# Fitting a minibinder to a DUF1858 domain

Oily side chains can leave water cheaply, but charged groups and bare backbone usually need new partners when they are buried. This site, on a DUF1858 domain-containing protein from the Terrabacteria group, presents both kinds of chemistry at once. Methionines, leucines and cysteines lie among histidines and glutamates, spread over helices and loops.

The target sequence: MVTKDMLIADVLKLGNQEELAATLMGFGMHCLGCMLAHGETIEQAAQVHGLNPDEIVEALNKVIAK

The starting design, a minibinder of 93 residues: SKEKRRILEEIIREMRSEKYRNRLLKFARKSGYSEEDVIEEHKILIRVYKRILLGEDAEDLLKEIKEKFKNSKIADFTEEDVKLLRIVLKILQ

Folding the sequences together gives this model.
């Protein structure tokens, strides 16, 4: 289960990596293959991009539940 | 496609921004990495996105990156990070 305080890189290991990456990129988080994925949480990246982290977490958990 | 090209341009613009650079330096200090090494590897990644934007083959670039980062001092640029970068580039192509 994804929570907003998890690192992006750790979240991407929890399920189908291609689908999880596509989900994040659909919200506008495009630079998943860079160093900040190891240093920022979903919440931190969402804040920088002006996004609602709860919506992102909900979408990610739906992908994982598949 | 035009949409994928636009997204690539936005990634490059974001990565080159002062705000992104400051977050990257904060990451380096918090993690104990050399700021110089982090910036150098960041520049290599920007160059990759630029070369894809210019039409270079993603798989050829990924092989080059894998070799360059084989002995990376910045932790987690491992086989899994190359795999994730490949997935991102595949989505953009």

All structures and effects on binding here come from a prediction model, so they are presumably sensible guesses, but none is measured. Each candidate makes one or two substitutions in the best design so far, and the target never changes.

## Around the target's L36 and H49

What happens with Y20S+L92F? Binder Y20, in helix 2, rests against target L36, while binder L92, in helix 5, meets target M25.

Prediction: The pair is expected to reduce affinity sharply, and the starting design stays. No reliable binding pose emerges. Serine may cover too little surface, or phenylalanine may be too bulky, but the effects cannot be separated.

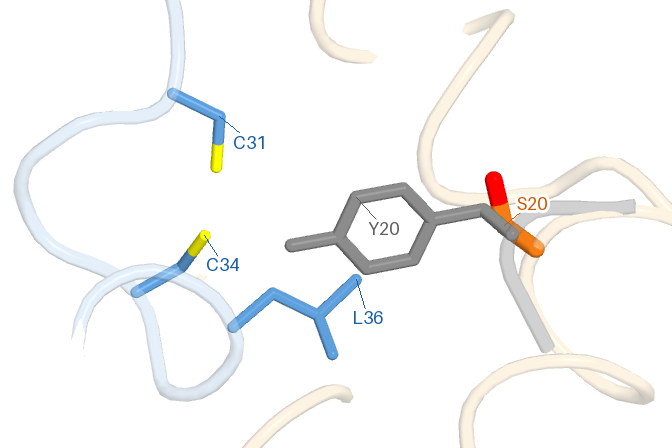
Y20S laid onto the earlier pose, with the old side chain gray, the new one orange, and target C31, C34 and L36 blue. In every panel, a dashed line is a polar contact in that particular model; the description keeps to bonds found in a majority of the models.

What does E14Q do to helix 1, where the glutamate donates or accepts a hydrogen bond with target H49?

Prediction: Affinity is expected to fall steeply, and the binder can no longer be placed with confidence. Glutamine has nearly the same shape as glutamate, which suggests that the negative charge matters here. E14 stays.

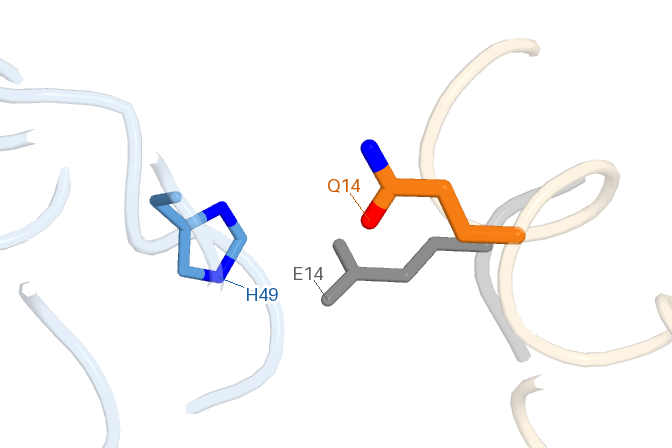
E14Q laid onto the earlier pose, beside target H49.

How does L24I+K90Y fare? Binder L24, in helix 2, contacts target M35 and L36, and binder K90, in helix 5, only grazes target E18.

Prediction: This candidate is expected to reduce affinity greatly and is dropped. Its pose is too uncertain to interpret. Isoleucine branches close to the backbone and suits helices less well than leucine, though the tyrosine could equally be responsible.

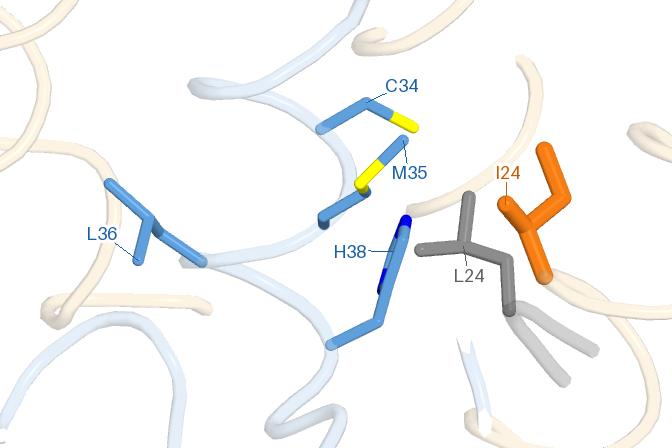
L24I near target C34, M35, L36 and H38.

## The target's central loop and H38

What follows from D81T+V88I? Both sit in helix 5, where D81 hydrogen-bonds to target H38 and V88 lies against target M25 and L32.

Prediction: The pair is expected to enhance affinity and is carried forward. T81 keeps the hydrogen bond and adds contact with target G33 and C34, while I88 keeps valine's partners. Elsewhere, binder E10 bonds to target H30 and binder Y49 to the backbone of target G33, although some packing is lost. Threonine may suit a spot that needs both a polar group and a little carbon, but the credit is shared.

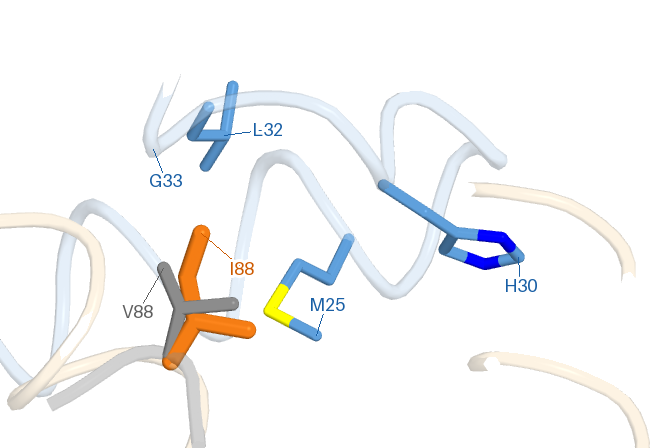
V88I among target M25, H30, L32 and G33.

What about F27K, which replaces a helix 2 ring lying across target M35, H38 and G39?

Prediction: Affinity is expected to stay about the same, so F27 is retained. The pose shifts, and K27 touches only target H38. Binder Y20 and R23 leave target L36, while Y20 gains a backbone hydrogen bond to target H38. The gains and losses may roughly cancel.

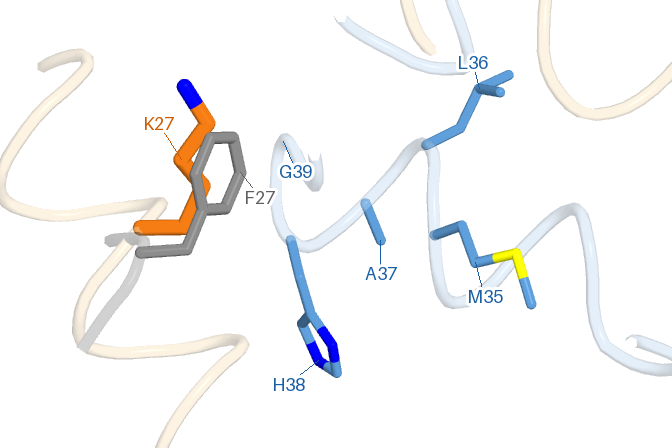
F27K beside the target stretch from M35 to G39.

## Helix 5 and its neighbours

How does helix 5 respond to F77R+L84V? F77 sits against target M35 and H38, and L84 against target L12 and Q17.

Prediction: Together they are expected to enhance affinity, making this the best design so far. R77 keeps both partners and adds a backbone hydrogen bond to target H38. V84 still meets target L12 but trades Q17 for L32 and G33. The smaller side chain may settle more closely against the loop, though either substitution could supply the gain.

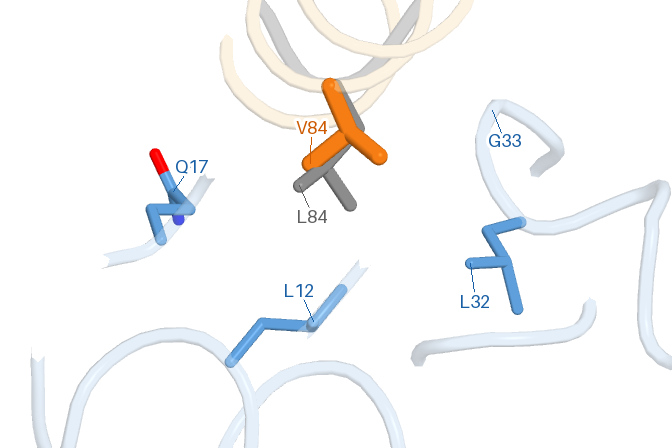
L84V with target L12, Q17, L32 and G33.

What comes of I87F, where the helix 5 isoleucine leans on target Q17 and E18?

Prediction: A large loss of affinity is expected, and I87 stays. Phenylalanine touches the same residues, so the contacts do not explain the result. A rigid ring may simply fit this space less well.

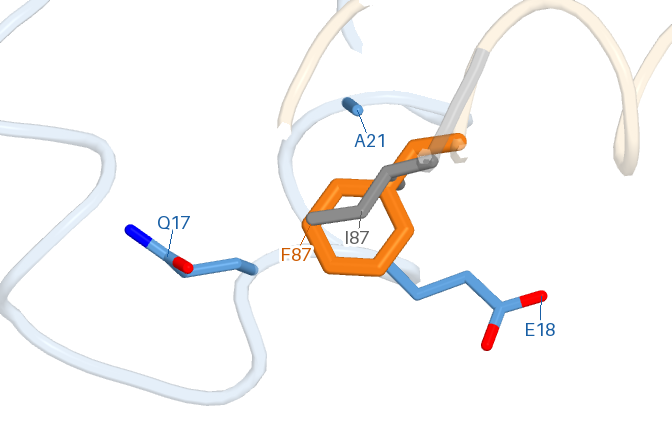
I87F facing target Q17, E18 and A21.

What is the effect of I74V+L85W? I74, in a binder loop, contacts target M35, and L85, in helix 5, just brushes target G33.

Prediction: The pair is expected to reduce affinity strongly and is set aside. V74 scarcely reaches target M35, and W85 makes little more of G33 than leucine does. The candidate plausibly gives up useful packing while adding bulk that finds no partner.

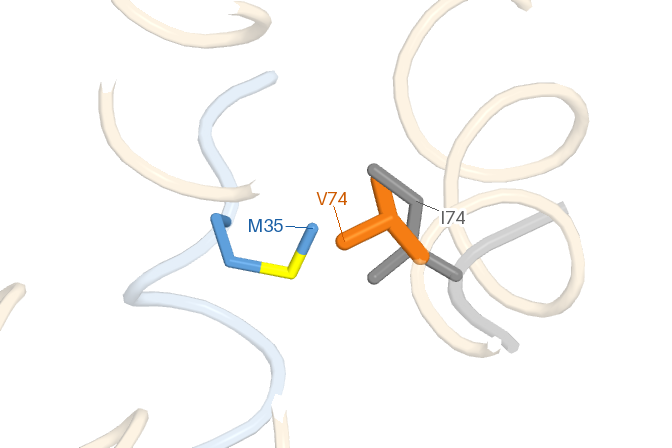
I74V next to target M35.

Where does R23A+V84H lead? R23, in helix 2, lies along target L36 and V48 and forms a salt bridge with E40. Binder V84 nestles against target L12, L32 and G33.

Prediction: Much weaker binding is expected, with no dependable pose, and neither substitution is kept. Alanine cannot form the salt bridge, and histidine brings a polar ring to a largely oily spot. Either could account for the loss.

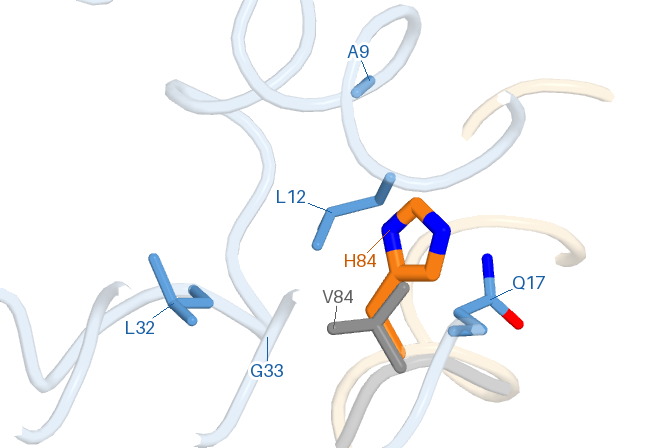
V84H laid onto the earlier pose, near target L12, Q17, L32 and G33.

How does R77V turn out? This helix 5 arginine contacts target M35 and H38 and has a backbone hydrogen bond to the latter.

Prediction: Valine is expected to enhance affinity and joins the best design so far. The hydrogen bond goes, but V77 still touches both residues, and binder V38 and E41 now close in on target M35. A compact side chain probably lets helix 3 gather around the methionine, which may be worth more than the lost bond.

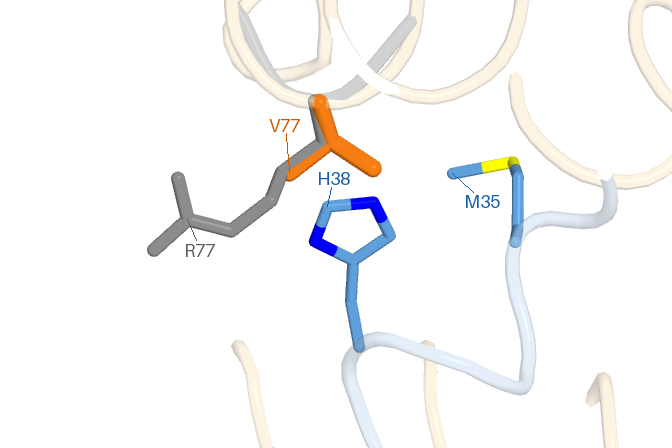
R77V beside target M35 and H38.

What happens with L24Y+T81L? In helix 2, L24 touches target L36, and in helix 5, T81 rests on target G33 and C34.

Prediction: The pair is expected to reduce affinity by a wide margin and is discarded. Both new residues keep those partners, but binder Y49 loses its bond to target G33, binder E41 leaves target M35, and binder F27 leaves target L36. The larger side chains may be wedging their neighbours away.

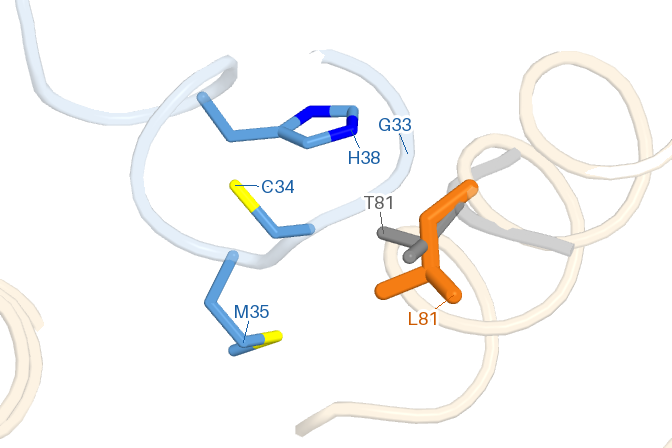
T81L with target G33, C34, M35 and H38.

## Around the target's M25

What does L92N do at the tip of helix 5, where leucine covers target M25?

Prediction: Expected affinity drops sharply, so L92 remains. Asparagine hardly touches the methionine. Although similar in size to leucine, it ends in a polar amide, which is probably a poor match for this greasy surface.

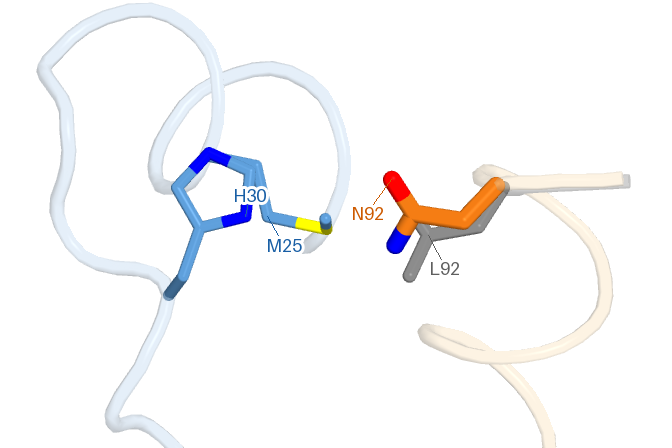
L92N near target M25 and H30.

How does L25P+I88V fare? The binder's L25, in helix 2, has no consistent contact with the target, while its I88 meets target M25 and L32.

Prediction: This candidate is expected to enhance affinity, and both substitutions are kept. Binder P25 stays out of contact, and the restored V88 touches only target M25. Binder Y20 gains a hydrogen bond to the backbone of target L36, and binder L45 and E80 reach target M35 and K13 respectively, while binder R23 and I74 lose some packing. Proline usually disrupts helices, yet here it might adjust helix 2 usefully. Its contribution is not isolated.

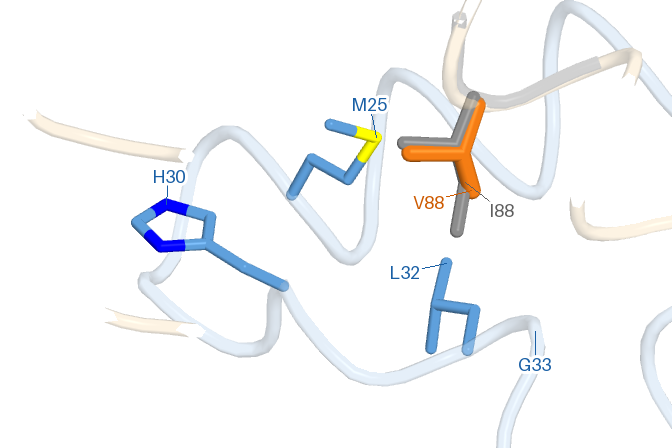
I88V among target M25, H30, L32 and G33.

What follows from V88E+K90G in helix 5? V88 touches target M25, and K90 now lies against target E18 in a salt bridge.

Prediction: The pair is expected to reduce affinity severely and is not kept. E88 hydrogen-bonds to the backbone of target C31 and L32, but G90 loses target E18, and binder E10 and Y20 lose their hydrogen bonds. Burying a charge may cost more than the new bonds repay, and glycine may also loosen the helix.

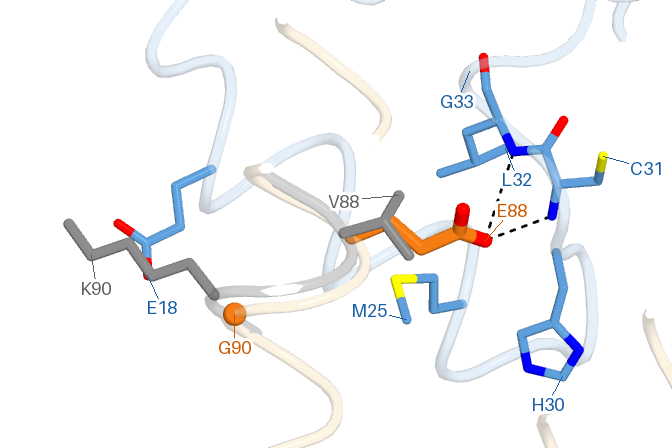
V88E+K90G with target E18, M25 and the loop from H30 to G33.

## The polar rims

What about H42M+K83Y? H42, in helix 3, skims target M35, and K83, in helix 5, makes only glancing contact with target Q17.

Prediction: Affinity is expected to decrease, and the best design so far is unchanged. M42 finds no lasting partner, and Y83 remains marginal. Binder E80 gains a salt bridge to target K13 and binder I74 returns to target M35, but binder L45 and V77 leave that methionine and Y20 loses its hydrogen bond. These indirect losses may outweigh the gains.

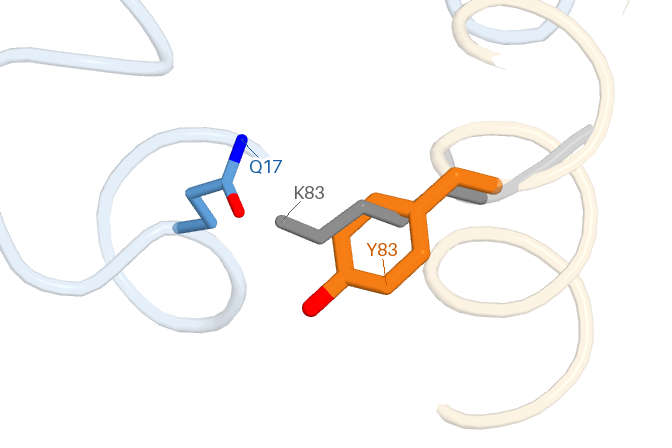
K83Y beside target Q17.

What is the effect of R23H, given that this helix 2 arginine contacts target L36 and pairs with target E40?

Prediction: Histidine is expected to reduce affinity greatly, so R23 stays. The pose shifts, H23 bonds to the backbone of target H38, and binder Y20 and L24 lose target L36. The shorter, mostly neutral histidine probably cannot replace arginine's reach and charge.

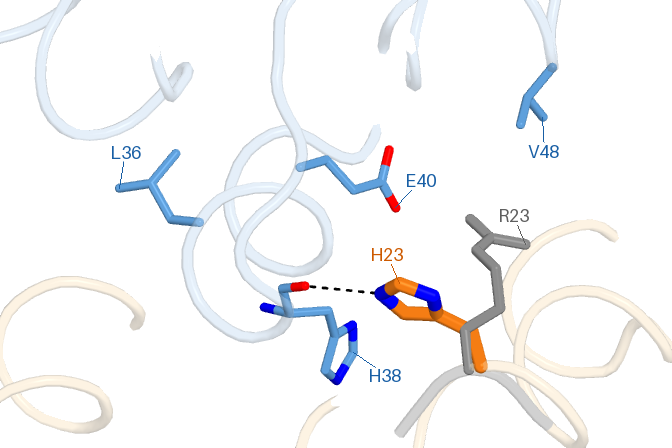
R23H with target L36, H38, E40 and V48.

How does L24I+K90E turn out? Binder L24 rests on target L36, and binder K90 forms its salt bridge with target E18.

Prediction: A large reduction in affinity is expected, and the candidate is dropped. I24 still meets target L36, but E90 has no stable contact, and binder L45 leaves target M35. Repulsion between the glutamates is a likely factor, although L24I also appears in an earlier losing pair and may contribute.

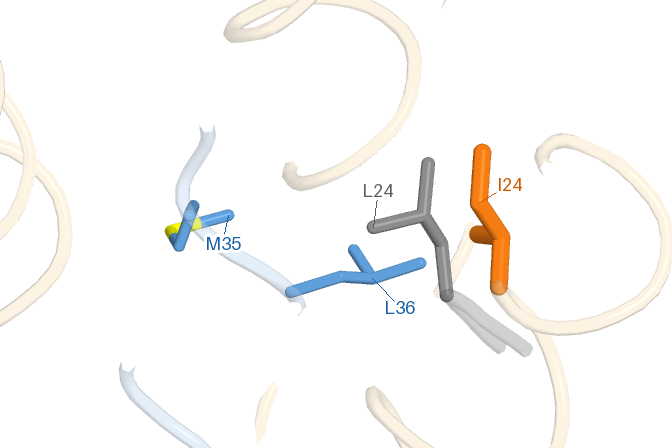
L24I next to target M35 and L36.

## What this target wants

The best design overall carries L25P+F77V+D81T+L84V and is expected to bind far more strongly than the start, with a confidently modelled interface.

Its sequence: SKEKRRILEEIIREMRSEKYRNRLPKFARKSGYSEEDVIEEHKILIRVYKRILLGEDAEDLLKEIKEKFKNSKIADVTEETVKVLRIVLKILQ

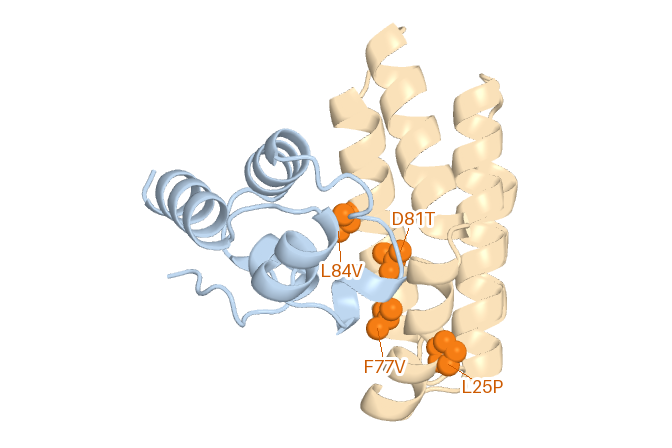
The final complex, with the target pale blue, the binder pale orange, and side chains that differ from the start as orange spheres.

The predictions favor compact side chains where binder helix 5 crosses the middle of the site. V77 sits on target M35 and H38, T81 covers target G33 and C34 while bonding to H38, and V84 meets target L12, L32 and G33. Of these, only valine at 77 is tested alone. Further along, they favor aliphatic residues, with I87 against target Q17 and E18, and V88, I91 and L92 around target M25.

The binder's other helices complete the modelled cover. I7, I11 and M15 lie over target H30 and C31; Y20, L24 and F27 surround target L36; and V38, E41 and L45 enclose target M35. Hydrogen bonds from binder Y20 and Y49 satisfy target backbone groups. At the rims, the predictions favor long positive side chains, with R23 facing target E40 and, less certainly, K90 facing target E18. They also favor keeping binder E14, although its starting hydrogen bond is absent from the final interface.

The clearest things to avoid are phenylalanine at binder position 87, a polar amide at 92, and loss of charge at 14 or 23. Paired substitutions also caution against extra bulk at 24, 81, 84 and 85, and against acids at 88 and 90. An added hydrogen bond does not guarantee a predicted gain, so each substitution is best judged together with what happens to the packing around it.